User: The target is small ribosomal subunit protein bS16 from Planctomycetota: MAVRIRLKKMGRTKRPFFRVCAIDSRCPRDGRVIEELGIYDPMVKDVDARAILKGERIQHWLSVGAQPSDAVAVLIKKYGTNGTHLAKQQAALEHKKTFRRQAPAPYIPPPKPAEPAPAPEAAEAPAEAAAE

The starting nanobody, numbered sequentially along its chain, is: EVQVVESGGGLVQPGGSLRLSCAASGFSFRDYDANIGWYRQAPGNQHERVAIITYDGTPLYPDSVKGRFTISRDNAKNTGYLQMNSLKSEDTAVYYCAAIIFGYDVDKYWGQGTQVTVSS

Backbone model:
């Protein structure tokens, strides 16, 4: 079985967010999403409120041999079933609910790092055309 | 530009120790949700995750190295470390550092690798 768990970038160009997805990598074209397992929203101010995972569904996929990407492995360690940051996540989510009635504070995401370096496992996205 | 550069590899006898360093530039560990990973690839094998440390210091180890390897980081020096103890010939590989950065995008940056050889 060639199921992987990856972050899939969603949303529009200026408002990205990611879904955590179980993907059938046997499909040649980008893999097929089997199940959505959570979200990662980089625009959320509190780091511990950015990721929300379906821990039981993720545990199921892991038990049948699905392979998480490294980024997903980090999120699962922190916020999955018995994650190390679940108490911090819960506190951050309760605090976020308290602010829903107010205009949100401006959030500026961290500056984007320079282009990725080549990797021995796989080259990620190629460099974009020169921006002017 | 974002770069990570490994150092500290070399030749060591079985049972010995090495400490690998991963120096990052082009971004600051203090300003990003940056997670540092160590990976290895032996000749004829696929690459293998050895350890990851989260931005706030939580380590993640596979069972194959648990108890022998310790990952750490010094955010003021923009550097991650892998302390490898009780080395075995099976640990012979090229070791790679990677930065996994959760920012506007989720990006992964690889170093060029450092050779570790465990041999009598």
């Amino acid at each position: 079985m060639a199921v992987r768990i990856r972050l899939k970038k969603m949303g529009r160009t200026k408002r990205p967010f990611f879904r955590v997805c179980a993907i059938d990598s046997r499909c040649p074209r980008d893999g097929r999403v089997i199940e959505e397992l959570g979200i990662y929203d980089p625009m959320v101010k509190d780091v511990d409120a950015r990721a929300i995972l379906k821990g039981e569904r993720i545990q199921h996929w892991l038990s049948v041999g699905a392979q998480p990407s490294d980024a997903v492995a980090v999120l699962i360690k922190k916020y999955g079933t018995n994650g190390t940051h679940l108490a911090k996540q819960q506190a951050a989510l309760e605090h976020k609910k308290t602010f829903r009635r107010q205009a949100p504070a401006p959030y500026i995401p961290p500056p984007k790092p320079a282009e990725p370096a080549p990797a021995p496992e796989a080259a990620e996205a190629p460099a974009e055309a020169a921006a002017e | 530009e974002v770069q990570v550069v490994e150092s500290g590899g070399g030749l060591v006898q079985p049972g010995g120790s090495l400490r690998l360093s991963c120096a990052a530039s082009g971004f600051s560990f203090r300003d990003y949700d940056a997670n540092i990973g160590w990976y290895r690839q032996a000749p004829g094998n696929q690459h293998e995750r050895v350890a990851i440390i989260t931005y706030d210091g939580t380590p993640l180890y596979p069972d194959s190295v648990k108890g022998r390897f310790t990952i750490s980081r010094d955010n003021a020096k923009n550097t991650g470390y892998l302390q490898m103890n009780s080395l075995k010939s099976e640990d012979t590989a090229v070791y790679y550092c990677a930065a996994i950065i959760f920012g506007y995008d989720v990006d992964k940056y690889w170093g060029q690798g450092t050779q570790v050889t465990v041999s009598s």

Every structure and binding verdict here comes from computation, not experiment.

For the first round, comment on whether N35D+Y55S favours or disfavours binding.

Model: It is predicted to disfavour binding. In the starting binder, Asn35 of CDR1 rests on target Val74, and Tyr55 of CDR2 on target Val47. The variant cannot be placed reliably, so its contacts are unknown, though a charge beside nonpolar Val74 may be costly. The start remains the incumbent, the best design so far, on which each round builds.

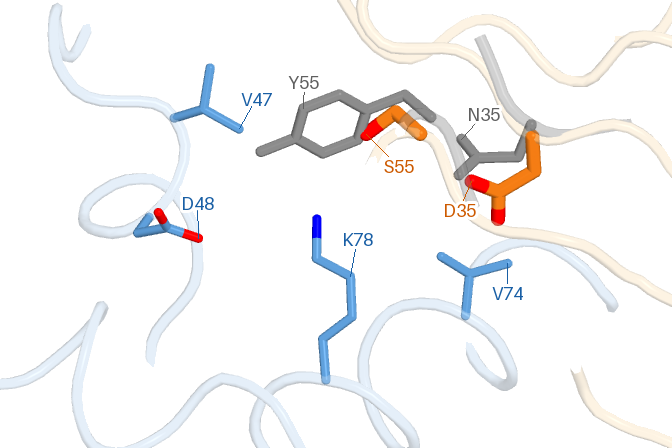
N35D+Y55S overlaid on the earlier pose near Val47, Asp48, Val74 and Lys78, with old side chains gray, new ones orange and target residues blue. Dashes in these pictures mark polar contacts in a single prediction; the discussion ignores those that don't recur across predictions.

User: Rate L60D+V106Y as positive, negative, or null for affinity.

Model: Strongly negative, by prediction. Binder Leu60 in CDR2 lies against target Lys77, while Val106 in CDR3 meets a hydrophobic target patch of Leu7, Phe18 and Tyr40. No dependable pose emerges. Tyrosine may be too large for the patch, or aspartate may forfeit leucine's packing.

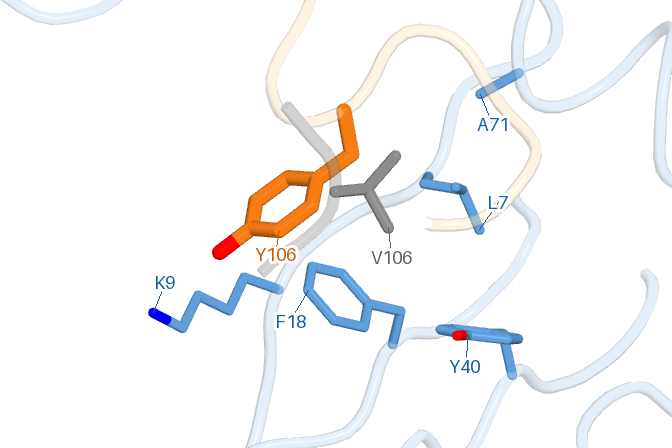
V106Y overlaid on the earlier pose near target Leu7, Phe18 and Tyr40.

User: Does I100E+Y104L strengthen binding?

Model: No, predicted binding gets much weaker. In CDR3, Ile100 touches target Asp70 and Ala71, and Tyr104 touches target Pro16, Met43 and Pro109. The new arrangement is uncertain, but glutamate could repel Asp70, and leucine lacks the flat ring that suits prolines.

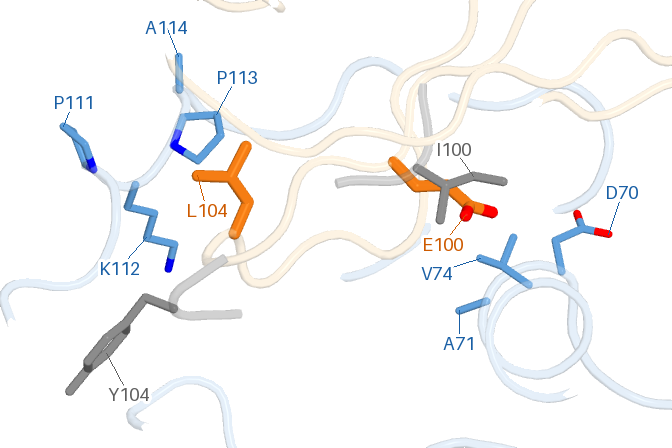
I100E+Y104L overlaid on the earlier pose near target Asp70, Ala71 and Pro111.

User: Evaluate D105Y+K108A: better binder, worse binder, or equivalent?

Model: A far worse binder, as modelled. In the incumbent's CDR3, Asp105 forms salt bridges with target Lys9 and Lys112, as Lys108 does with target Asp70. Removing both charges plausibly explains why the variant finds no convincing pose, though the individual costs cannot be separated.

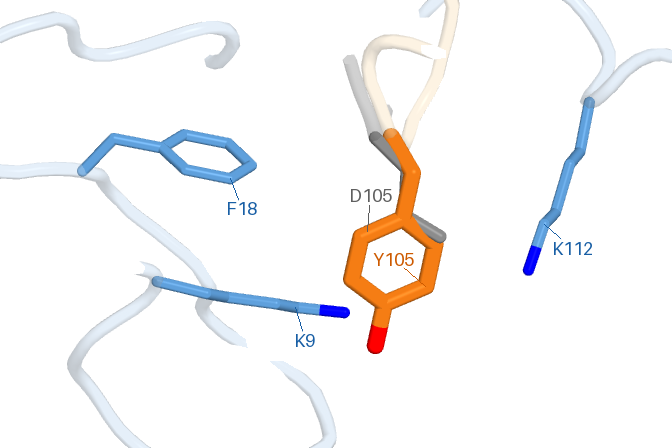
D105Y overlaid on the earlier pose near target Lys9, Phe18 and Lys112.

User: Does D56I+Y104W favour or disfavour binding?

Model: It heavily disfavours binding in the prediction. Binder Asp56 in CDR2 hydrogen-bonds to target His85 and pairs with target Lys88, and an isoleucine side chain can do neither. Tryptophan may also crowd the prolines around binder position 104. Without a trustworthy pose, both remain inferences.

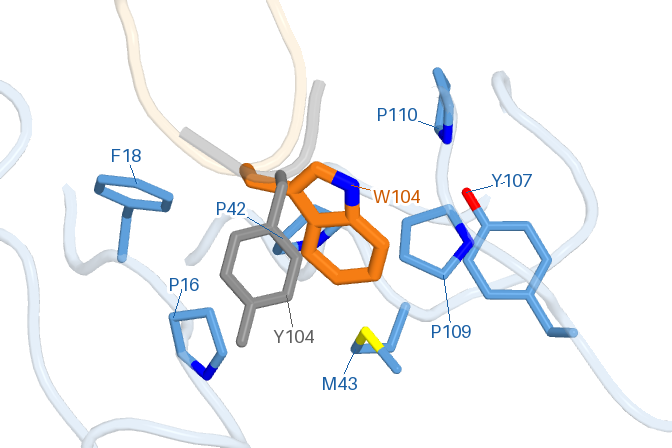
Y104W overlaid on the earlier pose near target Pro16, Met43 and Pro109.

User: Is V106I+Y109F positive, negative, or null for affinity?

Model: Null, most likely, going by the prediction. Binder Ile106 meets target Leu7, Phe18 and Tyr40 as valine does, suggesting room for an extra carbon. Further along CDR3, Phe109 gives up tyrosine's contact with target Pro116, and binder Ile100 loses target Ala71. The incumbent stays.

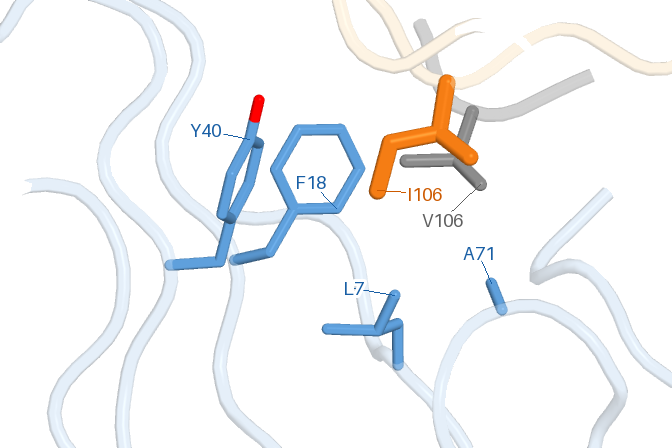
V106I beside target Leu7, Phe18, Tyr40 and Ala71.

User: Does D31L+D105S strengthen binding?

Model: No, computed binding gets far weaker. Binder Asp31 in CDR1 only grazes target Pro110, whereas serine at 105 cannot keep the salt bridges to target Lys9 and Lys112. That makes D105S the likelier cause, but it is not tested alone and the variant's placement is unresolved.

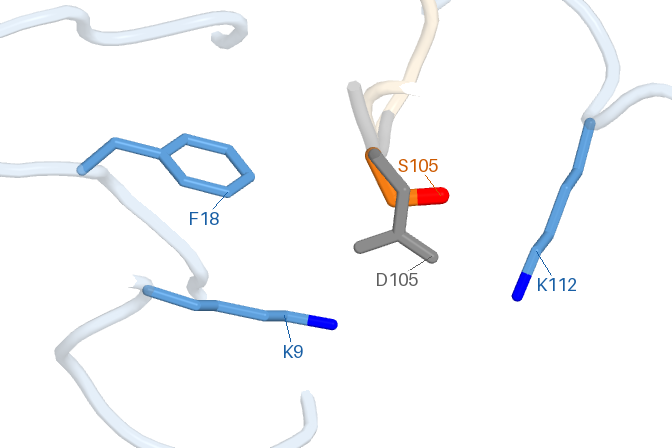
D105S overlaid on the earlier pose near target Lys9, Phe18 and Lys112.

User: Evaluate T58H+V106L: better, worse, or equivalent?

Model: A much worse binder is predicted. Thr58 in CDR2 sits against target Lys77 and Thr84, where histidine may be too bulky. Leucine branches farther from the backbone than valine and may fit the hydrophobic patch differently. No reliable complex is available to check either idea.

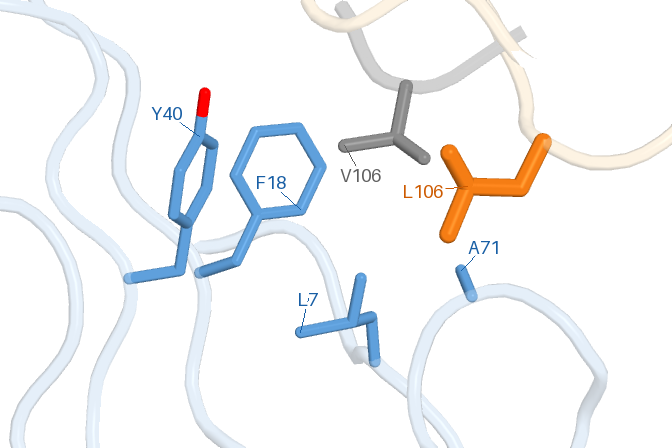
V106L overlaid on the earlier pose near target Leu7, Phe18 and Tyr40.

User: Comment on whether Y55N favours or disfavours binding.

Model: It favours predicted binding and gives a new incumbent. Binder position 55 trades tyrosine's contact with target Val47 for a hydrogen bond to target Lys78, whose amine suits asparagine's amide oxygen. The pose moves, bringing binder Val2, Tyr32 and Tyr104 against target Pro111, Ile108 and Tyr107, respectively. Binder Ile52 leaves target Val74, and binder Asp56 loses target Lys88. The gain may reflect both the new bond and the repositioning.

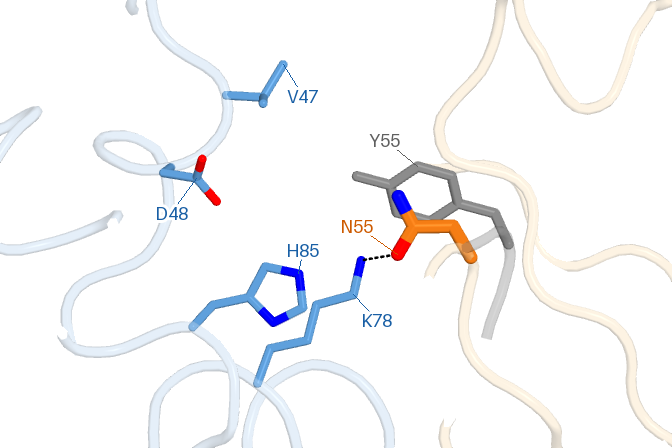
Y55N beside target Val47, Asp48, Lys78 and His85.

User: Rate F102Y as positive, negative, or null.

Model: Sharply negative for expected affinity. Phe102 in CDR3 nestles among target Tyr40, Ala71, Val74 and Leu75, and merely adding a hydroxyl leaves no credible pose. This largely nonpolar pocket probably lacks the room or the hydrogen-bond partner it needs.

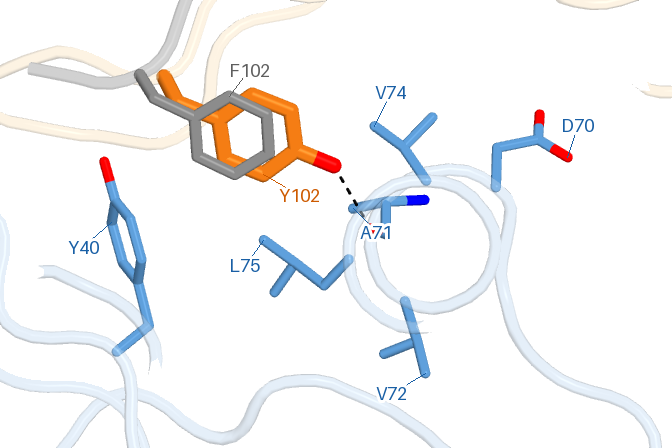
F102Y beside target Tyr40, Ala71, Val74 and Leu75.

User: Does D56E+V106L strengthen binding?

Model: No, modelled binding gets weaker. Binder Glu56 leans on target His85, which Asp56 now only brushes, and Leu106 adds target Tyr40 to valine's current partners, Leu7 and Phe18. However, the binder moves and sheds the contacts with target Tyr107, Ile108 and Pro111 that came with Y55N, which may outweigh the local gains.

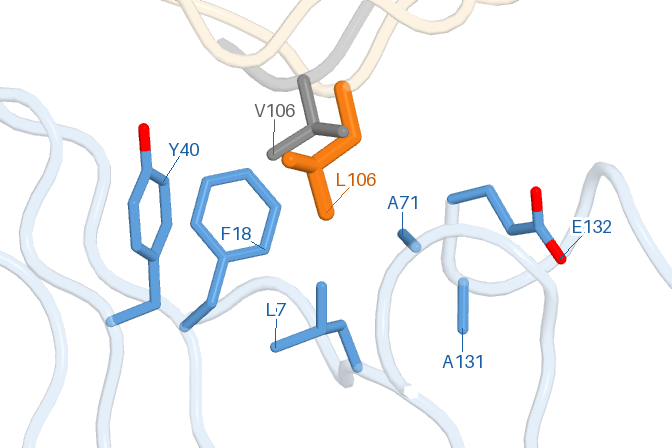
V106L beside target Leu7, Phe18, Tyr40 and Ala71.

User: Evaluate I52R+P59M: better, worse, or equivalent?

Model: Far worse, by prediction. In CDR2, Ile52 now contacts target Asp70, and Pro59 skims target Lys77. Arginine could in principle pair with Asp70, yet the variant has no well-defined placement. Arginine's bulk or the loss of proline's rigidity may be responsible.

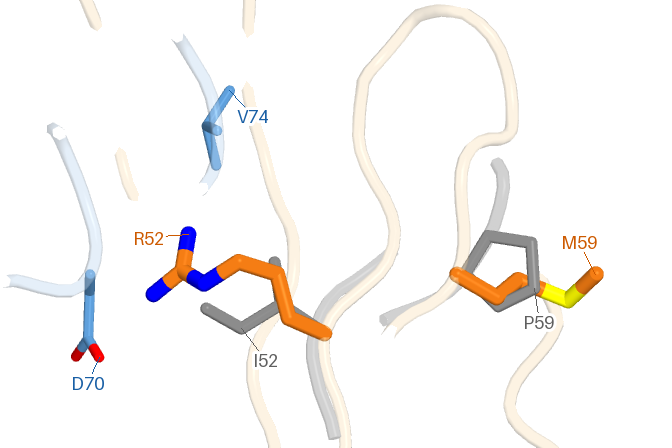
I52R+P59M overlaid on the earlier pose near target Asp70 and Val74.

User: Does T58V+V106I favour or disfavour binding?

Model: It is predicted to favour binding, and both substitutions join Y55N in the incumbent. Binder Val58 keeps target Lys77, and Ile106 keeps target Leu7 and Phe18. The pose changes, again dropping the added contacts with target Tyr107, Ile108 and Pro111, so these appear dispensable and are a doubtful explanation for D56E+V106L. The contacts do not account for this gain.

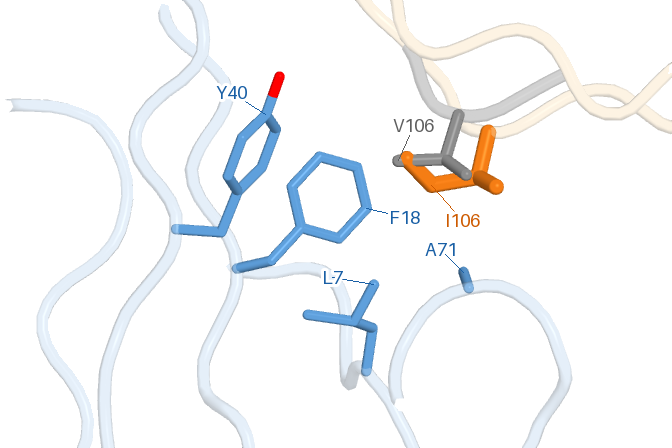
V106I beside target Leu7, Phe18, Tyr40 and Ala71.

User: Rate V58T as positive, negative, or null.

Model: Negative, most likely, for computed affinity. Binder Thr58 retains target Lys77 and adds Thr84, while a change of pose brings binder Asp56 against target His85. Extra contacts evidently need not help. This lone substitution supports valine in the present setting, perhaps because it better suits the hydrocarbon stretch of Lys77. The incumbent holds.

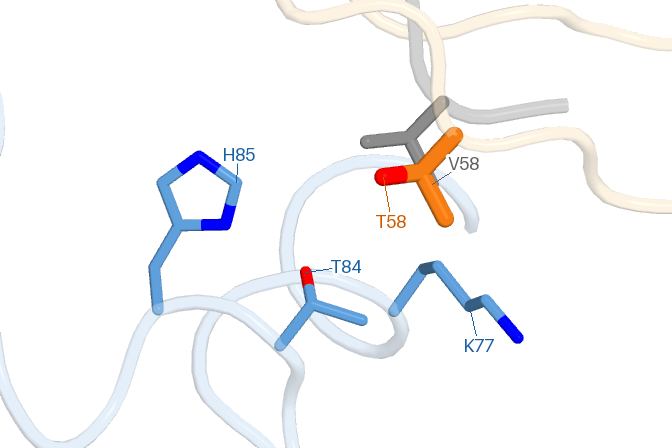
V58T beside target Lys77, Thr84 and His85.

User: Does T54D+V58T strengthen binding?

Model: Yes, it strengthens predicted binding, and the variant becomes the incumbent. In CDR2, Thr54 simply touches target Lys78, whereas Asp54 forms a salt bridge with it and meets target Val74. Binder Thr58 reaches Lys78 as well as Lys77. As the pose adjusts, binder Tyr32 gains target Tyr107, Pro109 and a hydrogen bond to the Ile108 backbone. Binder Asn35 leaves Val74, and binder Asn55 and Asp56 lose their hydrogen bonds to target Lys78 and His85. Since V58T alone is unfavourable, the credit points to Asp54, probably through its charge.

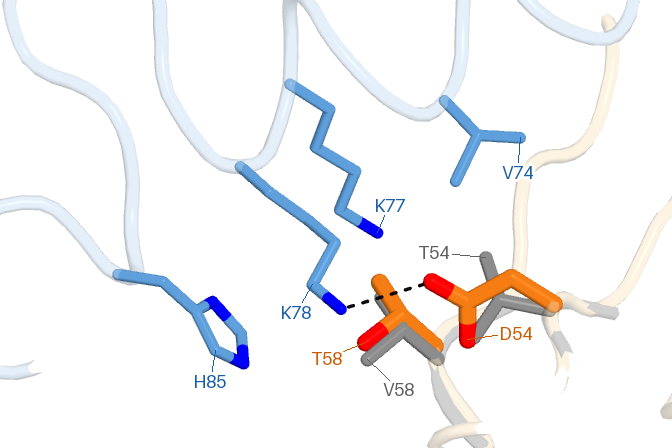
T54D+V58T near target Val74, Lys77, Lys78 and His85, with the old binder overlaid on the new pose.

User: Which design ranks best overall?

Model: This incumbent, which carries T54D+Y55N+V106I and is predicted to bind far better than the start: EVQVVESGGGLVQPGGSLRLSCAASGFSFRDYDANIGWYRQAPGNQHERVAIIDNDGTPLYPDSVKGRFTISRDNAKNTGYLQMNSLKSEDTAVYYCAAIIFGYDIDKYWGQGTQVTVSS

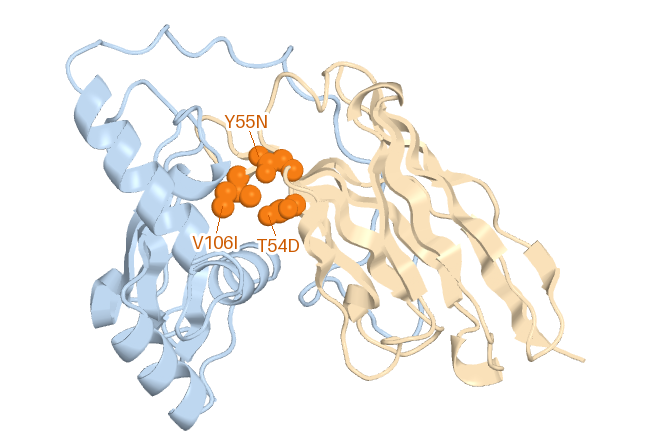
The whole final complex, with the target pale blue, the binder pale orange and side chains differing from the start as orange spheres.

User: What does this target want from a binder?

Model: The predictions favour a hydrophobic CDR3 against target Leu7, Phe18 and Tyr40, with phenylalanine at 102 and isoleucine or valine at 106. Binder Tyr32 and Tyr104 lay aromatic rings along the target's proline-rich stretch around Pro109.

They also favour complementary charges. Binder Asp54 and Asp56 pair with target Lys78, with asparagine preferred over tyrosine at 55. In the final model, binder Asp33 pairs with target Arg50, and framework Tyr39 and Arg49 engage target Asp70, though no round tests these. Position 58 accommodates valine or threonine, with valine ahead in the only direct comparison.

The clearest thing to avoid is a hydroxyl on binder Phe102. The predictions also discourage leucine or tyrosine at 106, leucine or tryptophan at 104, acids at 35, 60 or 100, arginine at 52, and removing Asp105, although its salt bridges are absent from the final model. Those warnings are less certain, because each comes from paired substitutions.